# Reading a two-helix minibinder on a bacterial phosphoesterase, edit by edit

The target here is a bacterial phosphoesterase, a member of a broad group of enzymes that cut phosphate ester bonds. The binder is an 86-residue minibinder. Edits were tried one after another, each on the best design so far.

Target sequence: MPSARRLAAARFLVVRASCTMQPTVRRRTAASDMRIGLIGDTHYPEAGPLWDEAYDTLRGVDLILHAGDLHVVEVLDWLEQRCGAPVLAVRGNGDDGGAGRPVCPDDARLKPVQLVDAGGLRIGMVHDATLPEQPHRTLDHIMHHHFGGRVDVLIHGDTHVPEVATMRGVLLVNPGSPVFPRNLSRQLGTVGFIDVRAGAAIAWIHDLATARSLQRPTSNF
Starting binder sequence: MLYDYRPRPSTPLSRADDLEKIRANNAEFLQFLLEREDPNADLEGLVDQFFRSLQLRFGGYLGPYIERERRRFRRIARVLKRELRQ

Here is the predicted structure of the unmutated complex.
């Protein structure tokens, strides 16, 4: 864990970039700038269709990451078509046979975990990160278990509760659910964003009902 | 509707699902406690840390249940500590 950046992490977590960015992947945006859209726990068809507001809000991002519990693979097609961005997803319990549901078919975009390099940052995604930490399961243990080592950004879902935080130099992001917030009822919910700029990542949550951020953008926990 | 960042409350509607998750977490943690071999380990402190984490995840409607489980686990920890010292 990089200890030298705890003071910077207290205000703005700045994760150092590498030279691994590829222009063709970034859709002709500025060479160092990339916006990633975050969505999770869409639960189609049980929670109903995604709101038009969700598609509209995510339109124009360079990449969409889906934190799991799609319930049908077609959610990925709809996101690609309506938002105009490539989509990568992780399997949630509802996609992997949980609660007696069918297992989602194999799809190249849908994996148990995702690991993405963007602007020199390692971005890991898993549906249930088992946070907050427990005595037998620290953040380092969680990252090693899922990704084979540290990541700079950990994206997760499952709770349907949006969160952006930092912990020991790791940016933790849960986009919540756009359709089933807090796992309670069908309502306008949330999506998330990560901007990768000049070797840093900044994340925030967008409330679809108000069209405003739920908490201050943060690069620090 | 305002989104609740933390803690995420358990509700009467989510009770059965949340209880299942709590029981699974408790079983995993109990196994961890049983595997401790240091007679000087602060097992009661580990119990308190674990159940603080569960209150952050599942507090609200099930908060009193989680507190009762914490007290029960502290008793288990005291028995285990005595056995390790013998």
């Amino acid at each position: 864990m990089p200890s030298a950046r705890r003071l910077a992490a207290a205000r703005f977590l700045v994760v150092r970039a590498s030279c691994t960015m590829q222009p063709t992947v970034r859709r002709r945006t500025a060479a160092s700038d990339m916006r990633i859209g975050l969505i999770g726990d869409t639960h189609y068809p049980e929670a109903g269709p995604l709101w038009d507001e969700a598609y509209d809000t995510l339109r124009g991002v360079d990449l969409i990451l889906h934190a799991g519990d799609l319930h049908v693979v077609e959610v990925l097609d709809w996101l690609e078509q309506r938002c105009g961005a490539p989509v990568l997803a992780v399997r949630g319990n509802g996609d992997d046979g949980g609660a007696g549901r069918p297992v989602c078919p194999d799809d190249a975009r849908l994996k148990p975990v995702q690991l993405v390099d963007a602007g020199g940052l390692r971005i890991g995604m898993v549906h249930d990160a088992t946070l907050p930490e427990q005595p037998h399961r620290t953040l380092d243990h969680i990252m090693h278990h899922h990704f084979g080592g540290r990541v700079d950004v950990l994206i997760h879902g499952d709770t349907h509760v949006p969160e952006v935080a930092t912990m020991r130099g790791v940016l933790l992001v849960n986009p919540g659910s756009p359709v089933f917030p807090r796992n309670l009822s069908r309502q306008l919910g949330t999506v998330g964003f990560i901007d990768v700029r000049a070797g840093a990542a900044i994340a925030w949550i967008h409330d679809l009902a108000t069209a405003r951020s739920l908490q201050r953008p943060t690069s620090n926990f | 509707m305002l989104y609740d960042y933390r803690p995420r409350p358990s509700t009467p509607l989510s009770r059965a699902d949340d209880l299942e998750k709590i029981r699974a977490n408790n079983a995993e943690f109990l196994q961890f406690l049983l595997e401790r071999e240091d007679p000087n380990a602060d097992l009661e402190g580990l119990v308190d840390q674990f159940f603080r984490s569960l209150q952050l995840r599942f507090g609200g409607y099930l908060g009193p249940y989680i507190e009762r489980e914490r007290r029960r686990f502290r008793r288990i920890a005291r028995v285990l500590k005595r056995e390790l010292r013998q």

Every shift in binding described below is a computer model's prediction, the structures are modelled too, and nothing here was measured in a lab. Whether any of these designs really binds is unknown.

## How the starting design sat

The starting design laid two helices against a target loop running roughly from Leu131 to Arg137, with an N-terminal loop reaching along one side. Helix 1 supplied the binder's Phe29 and Phe32, both packed on the target's Pro135 and His136. Beside them, Asn25 hydrogen-bonded to the target's Gln134 and Glu28 paired with its Arg137. Nearer the start of that helix, Lys21 made a salt bridge with the target's Asp158.

Helix 2 covered the other side of the loop. Its Leu46, Gln49 and Phe50 met Pro135, while Ser53, Leu56 and Arg57 sat around Pro132. In the N-terminal loop, Tyr3 packed on the target's Pro162 and Leu214, and Arg8 on its Thr159.

## Helix 2 and the charge at position 21

The first design combined L46F + R57D, both on helix 2. Of the two, the best design so far and this variant, the better predicted binder was the best design so far, by a wide margin. Leu46 had packed on the target's Pro135, and Arg57 on its Leu131 and Pro132. With both changed, the model no longer settled on a clear pose, so the new contacts can't be read. Aspartate is much shorter than arginine and may have left Leu131 and Pro132 uncovered, but the two edits came together and neither can be blamed alone.

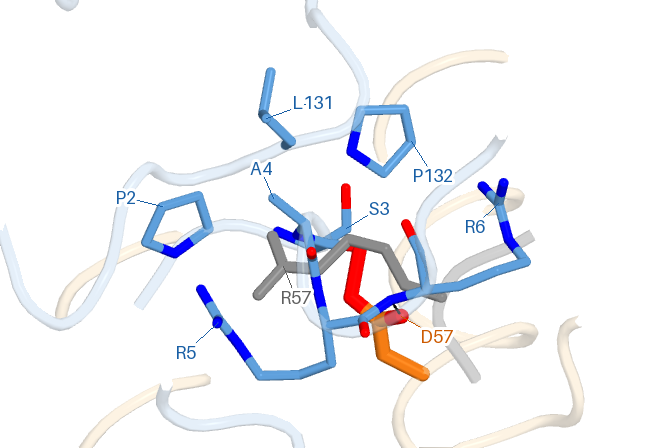
R57D in close-up, with the old side chain in gray, the new one in orange and the target's residues, including Arg5, Arg6, Leu131 and Pro132, in blue. Each close-up shows one of several predicted models, with close polar atoms joined by dashes; the discussion ignores those that don't recur across predictions.

Next came K21N, on helix 1. Given this edit, the binder was predicted to bind the target worse, a plain loss rather than a drastic one. Lys21 had held a salt bridge with the target's Asp158. Asparagine carries no charge, so it could not replace that bridge, which is the likely reason for the drop. The variant's pose was too uncertain to show what Asn21 did instead.

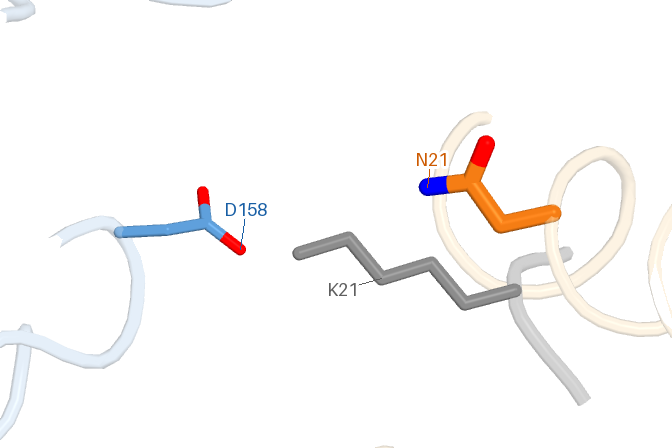
K21N in close-up, beside the target's Asp158.

The third design carried R8H + S53D, one edit in the N-terminal loop and one on helix 2. It was expected to fall far short of the best design so far. Arg8 had packed on the target's Thr159, and the side chain of Ser53 had hydrogen-bonded to the backbone of its Pro132. Neither replacement could be placed with confidence. Aspartate brings a negative charge close to the target's Glu133, which may have been unwelcome, though the share of R8H in the loss is unknown.

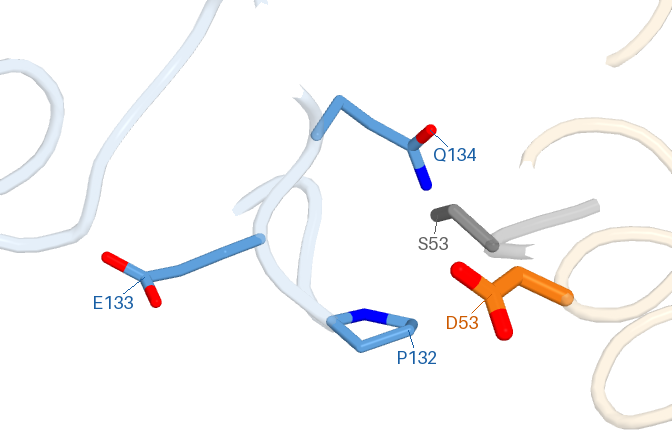
S53D in close-up, with the target's Pro132, Glu133 and Gln134.

## The N-terminal loop and the Pro135 contact

T11V changed a loop residue that had no steady contact with the target. Against the target, this variant was predicted to perform better than the best design so far, so T11V was carried forward. Val11 itself did little, just brushing the target's Phe180. The larger change was around it: the pose shifted, the binder's Leu13 came to pack on the target's Glu46 and Phe180, and Tyr3 gave up Pro162 and Leu214. Valine is less polar than threonine, which may suit a spot near Phe180, but the contacts don't show how much of the gain came from that.

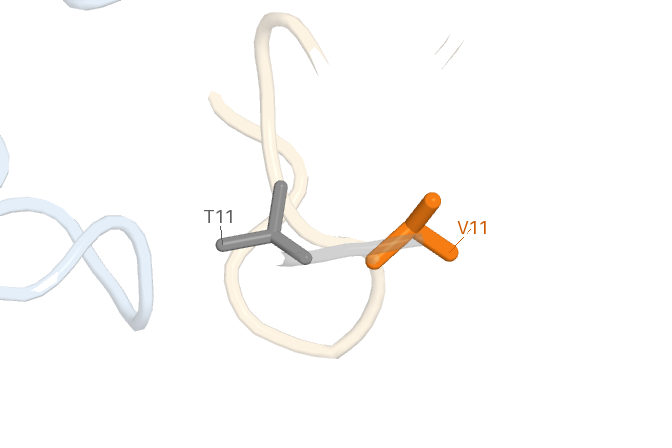
T11V in close-up, with the old binder laid onto the new pose and no target residue near enough to be drawn.

L46D returned to helix 2, this time as a single edit. With it in place, the target was predicted to be engaged far worse than by the best design so far. Asp46 still packed on the target's Pro135, as Leu46 had, but the pose moved. Glu28 gained packing on His136, while three contacts went: Leu13 with Glu46, Asn25's hydrogen bond to Gln134, and Phe50 with Pro135. A charged side chain is probably a poor partner for a nonpolar proline, even when it stays within reach.

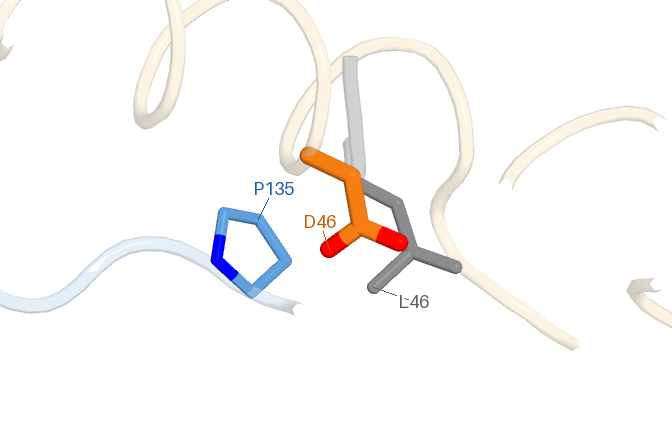
L46D in close-up, against the target's Pro135.

L13R tested the loop residue that had moved into contact with T11V. Of the two, the better predicted binder was again the best design so far, and the gap was large. Leu13 had packed on the target's Glu46, Ala47 and Phe180. Arginine might have looked attractive next to Glu46, yet the model found no pose it could commit to. The likely problem is that a long, charged side chain replaced a compact nonpolar one beside Phe180 and Ala47.

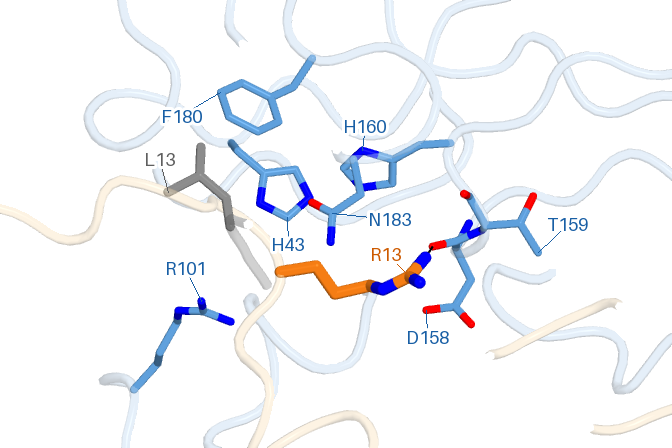
L13R in close-up, with target residues including Asp158, Thr159, Phe180 and Asn183.

M1L + K21Q paired a chain-end edit with another neutral residue at position 21. Given both, the binder was predicted to bind the target far worse. Met1 had only grazed the target's Tyr44. Lys21 had been doing more, with a hydrogen bond to Asn93, packing against that same residue, and the salt bridge with Asp158. Glutamine is polar but uncharged, so the bridge could not survive. K21N had already lost ground alone, which makes the missing charge a reasonable suspect, but M1L was never tried separately and the new pose was unclear.

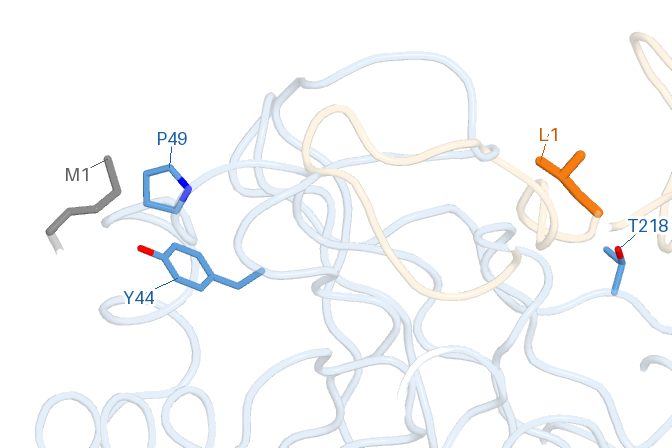
M1L in close-up, with the variant laid onto the earlier design's pose and the target's Tyr44, Pro49 and Thr218 drawn.

L46Q put an uncharged polar side chain where L46D had put a charged one. The variant was expected to fall short of the best design so far, by a plain but not large margin. Gln46 kept its packing on the target's Pro135, while neighbouring Phe50 lost its own contact with that proline. Glutamine's polarity probably suits this contact less well than leucine's nonpolar side chain.

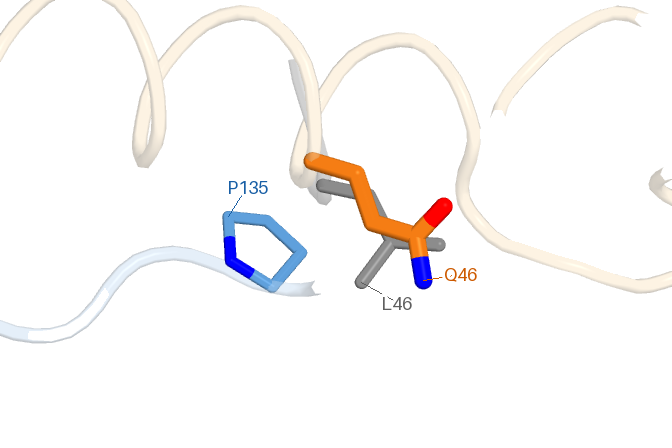
L46Q in close-up, against the target's Pro135.

## The start of helix 1 and the loop before it

K21R + F50M changed one residue on each helix. Against the target, this variant was predicted to perform far better than the best design so far, and both edits were carried forward. Arg21 kept the packing on the target's Asn93 and the salt bridge with Asp158, and added a second salt bridge with Asp128, though the hydrogen bond to Asn93 was gone. Met50 held on to Gln134 and Pro135 but let go of His136. The pose shifted as well. The extra salt bridge is an appealing explanation, but the edits arrived together, so the gain can't be divided between them.

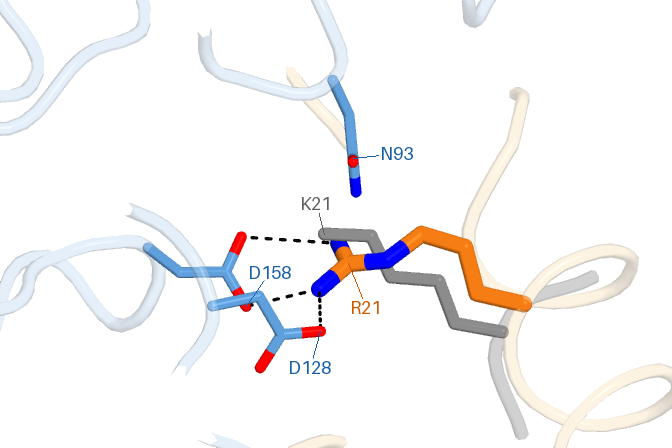
K21R in close-up, with the target's Asn93, Asp128 and Asp158.

R21Q then changed position 21 alone. With glutamine there, the target was predicted to be engaged far worse than by the best design so far. Arg21's packing and both salt bridges shrank to light touches on the same three target residues, Asn93, Asp128 and Asp158. The pose shifted, and Asn25 picked up a hydrogen bond to His136, which evidently didn't make up the difference. Because this was a single edit, the loss does point to Arg21, most likely to its positive charge facing two aspartates.

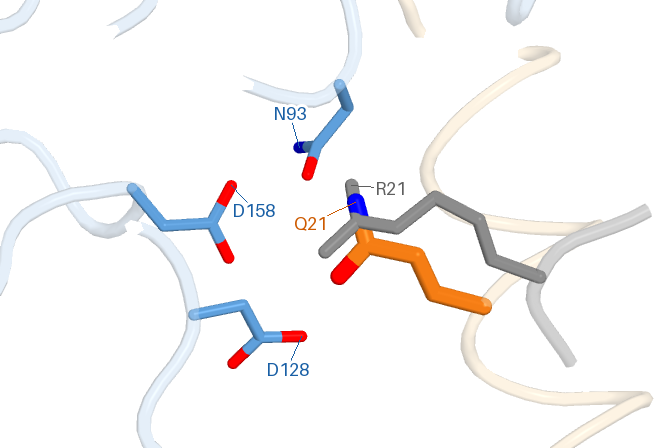
R21Q in close-up, with the target's Asn93, Asp128 and Asp158.

P9V moved back to the N-terminal loop. Of the two, neither was the better predicted binder; they came out about level, and the best design so far stayed as it was. Pro9 had packed on the target's Phe180. Val9 touched Phe180 only lightly, along with Leu184 and Ser185. Both side chains are small and nonpolar, which may be why the swap made so little difference.

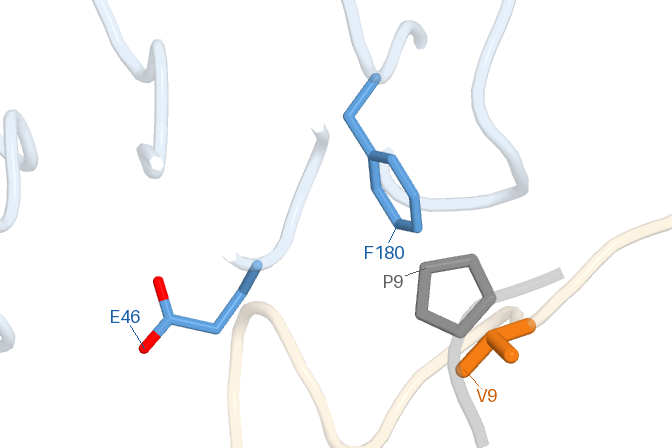
P9V in close-up, with the target's Glu46 and Phe180.

R6E + D17M joined a loop edit to one on helix 1. Given the pair, the binder was predicted to bind the target worse. Position 6 had no steady contact with the target before or after. Asp17 had packed on the target's Ala99, and Met17 spread further, onto Asn93, Gly98 and Ala99, as the pose shifted. On contacts alone this looks like an improvement, so they don't explain the result, and the two edits can't be told apart.

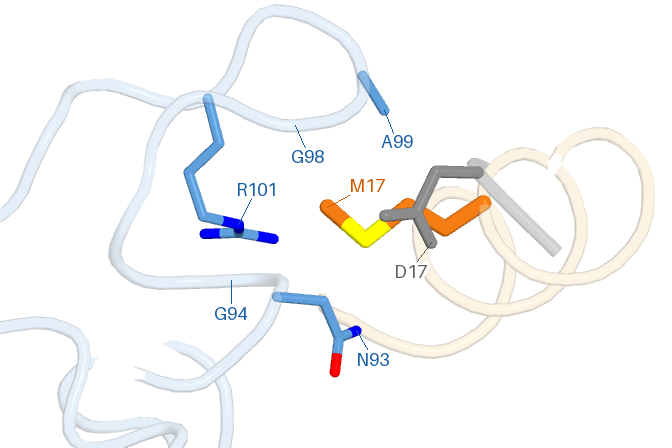
D17M in close-up, with target residues including Asn93, Gly98 and Ala99.

R15S trimmed a long side chain at the start of helix 1. The variant was expected to roughly equal the best design so far, which was kept. Arg15 had only skimmed the target's Asn183, and Ser15 made no steady contact at all. The pose shifted somewhat, but with so little contact to lose, a flat result is unsurprising.

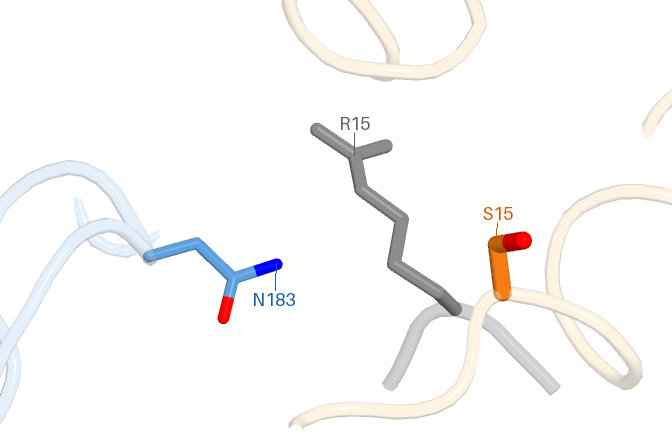
R15S in close-up, beside the target's Asn183.

## The Phe29 face and its neighbours

F29Y added a single hydroxyl group to one of helix 1's central aromatics. Against the target, the variant was predicted to perform far worse than the best design so far. Phe29 had packed on the target's Pro135 and His136, whereas Tyr29 kept only His136. The pose shifted, Met50 lost Gln134, and the side chain of Ser10 gained a hydrogen bond to the backbone of Leu184. The added polar group may not suit the contact with Pro135.

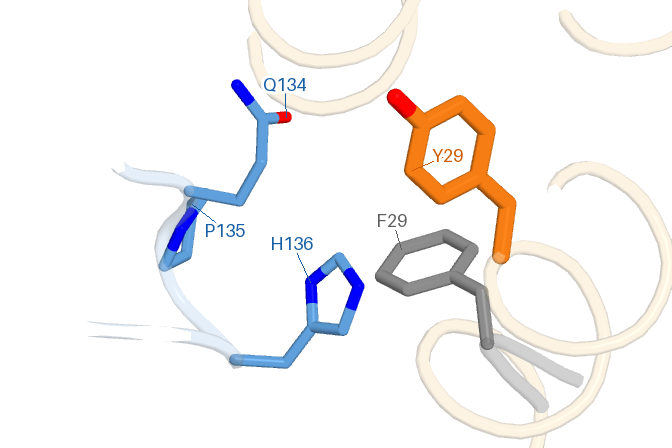
F29Y in close-up, with the target's Gln134, Pro135 and His136.

L13R + M50Y brought arginine back to position 13, alongside a new aromatic on helix 2. With both in place, the target was predicted to be engaged far worse than by the best design so far. Leu13 had packed on the target's Phe180, and its backbone had hydrogen-bonded to Asn183. Arg13 instead used its side chain to hydrogen-bond to the backbone of Asp158. Tyr50 packed on Gln134, Pro135 and His136, one residue more than Met50 had.

There were other gains: Pro12 packed on Phe180, Asn25 hydrogen-bonded to His136, and Ser53 to Gln134. They didn't rescue the design. L13R had already done badly alone in an earlier background, so losing the nonpolar contact with Phe180 probably contributed, but the effect of M50Y remains open.

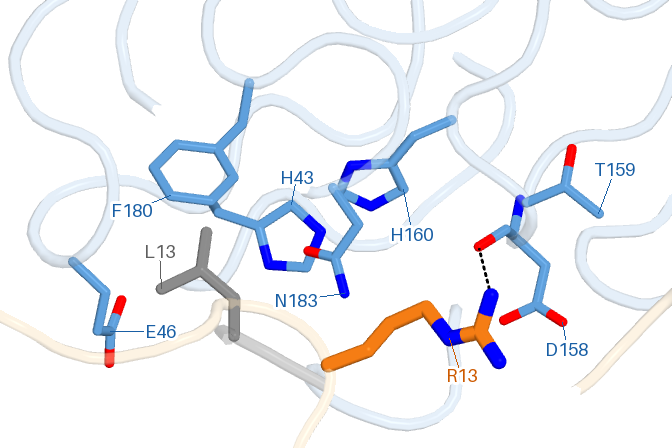
L13R in close-up, with target residues including Asp158, Phe180 and Asn183.

L54A + R57S shortened two side chains on helix 2. Of the two, the better predicted binder was the best design so far, by a large margin. Position 54 only brushed the target's Gln134, with leucine or alanine alike. Arg57 had far more to lose: a salt bridge with Asp128 and packing on Thr130, Leu131 and Pro132. Ser57 offered just a hydrogen bond to the backbone of Leu131. New contacts from Asn25 to His136 and from Ser53 to Gln134 did not compensate. Serine is short and uncharged, so the loss of Arg57's reach and charge is the likelier cause, though L54A was not tested separately.

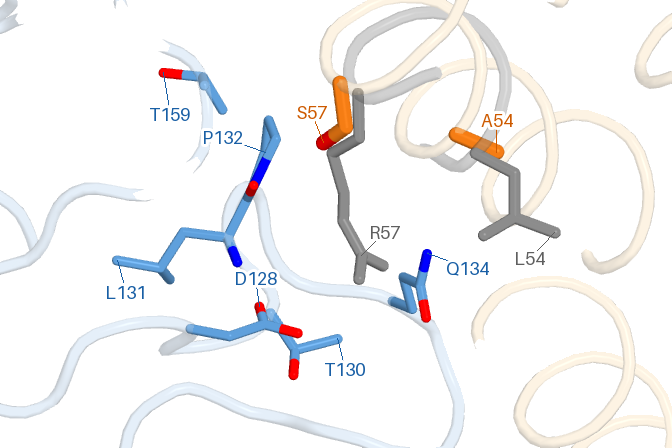
R57S and L54A in close-up, with target residues including Asp128, Leu131, Pro132 and Gln134.

F29M swapped the same aromatic for a flexible nonpolar side chain. Given this edit, the binder was predicted to bind the target far worse. Met29 merely touched the target's His136 and lost Pro135 altogether. The pose shifted, Met50 also came away from Pro135, and Ser53 gained packing on Gln134. Methionine is nonpolar but not aromatic, which suggests that greasiness alone isn't enough here.

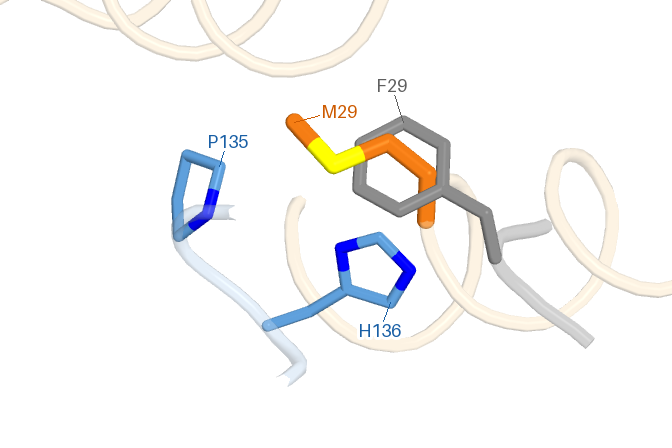
F29M in close-up, with the target's Pro135 and His136.

R21M + E28N removed two charges from helix 1. The variant was expected to fall far short of the best design so far. Arg21 had bridged the target's Asp128 and Asp158 while packing on Asn93, and Glu28 had paired with its Arg137. Neither new side chain can form a salt bridge, and the model gave no dependable pose. R21Q had already shown a large predicted loss at position 21 alone, so that site probably mattered here too; what E28N added can't be separated.

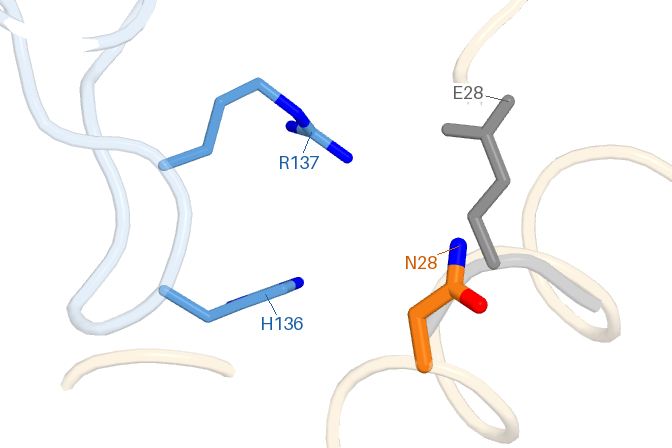
E28N in close-up, with the target's His136 and Arg137.

## The design that came out on top

The overall best was the starting design plus T11V, K21R and F50M, and it was predicted to bind far better than the start.

Final binder sequence: MLYDYRPRPSVPLSRADDLERIRANNAEFLQFLLEREDPNADLEGLVDQMFRSLQLRFGGYLGPYIERERRRFRRIARVLKRELRQ

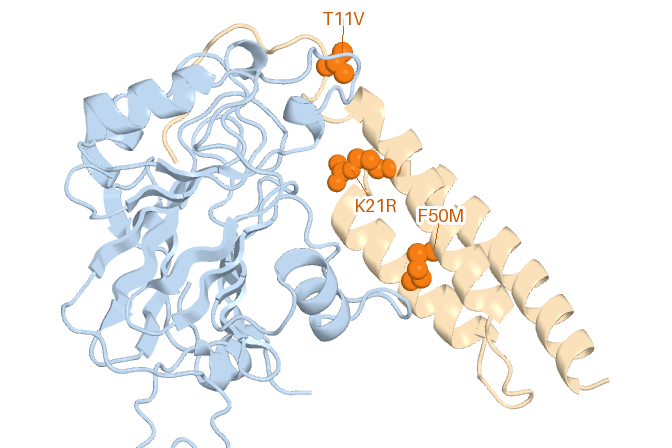
The whole final complex, with the target in pale blue, the binder in pale orange and the side chains that differ from the start as orange spheres.

## What this target wants from a binder

The predictions favor a positive charge at binder position 21, facing the target's Asp128 and Asp158. Arginine there was part of the largest gain, and every neutral replacement tried lost ground, two of them as single edits.

At position 29 they favor phenylalanine against Pro135 and His136, since tyrosine and methionine both cost a lot. Position 46 favors leucine on Pro135: glutamine was worse and aspartate much worse, while phenylalanine was tried only alongside R57D. Position 13 favors a nonpolar side chain near Phe180, and arginine is best avoided there.

Some lessons are less certain. Arg57 looks valuable for its reach over Leu131 and Pro132 and its bridge to Asp128, but both of its replacements came with a second edit. The same caution applies to keeping Ser53 and Glu28, and to methionine at position 50, which arrived with K21R. Valine at position 11 helped, for reasons the contacts only partly show.

Positions 9 and 15 tolerated the one change each received, so they look like the freer places to vary. And D17M, tried with R6E, is a useful warning that more contacts don't guarantee a better prediction.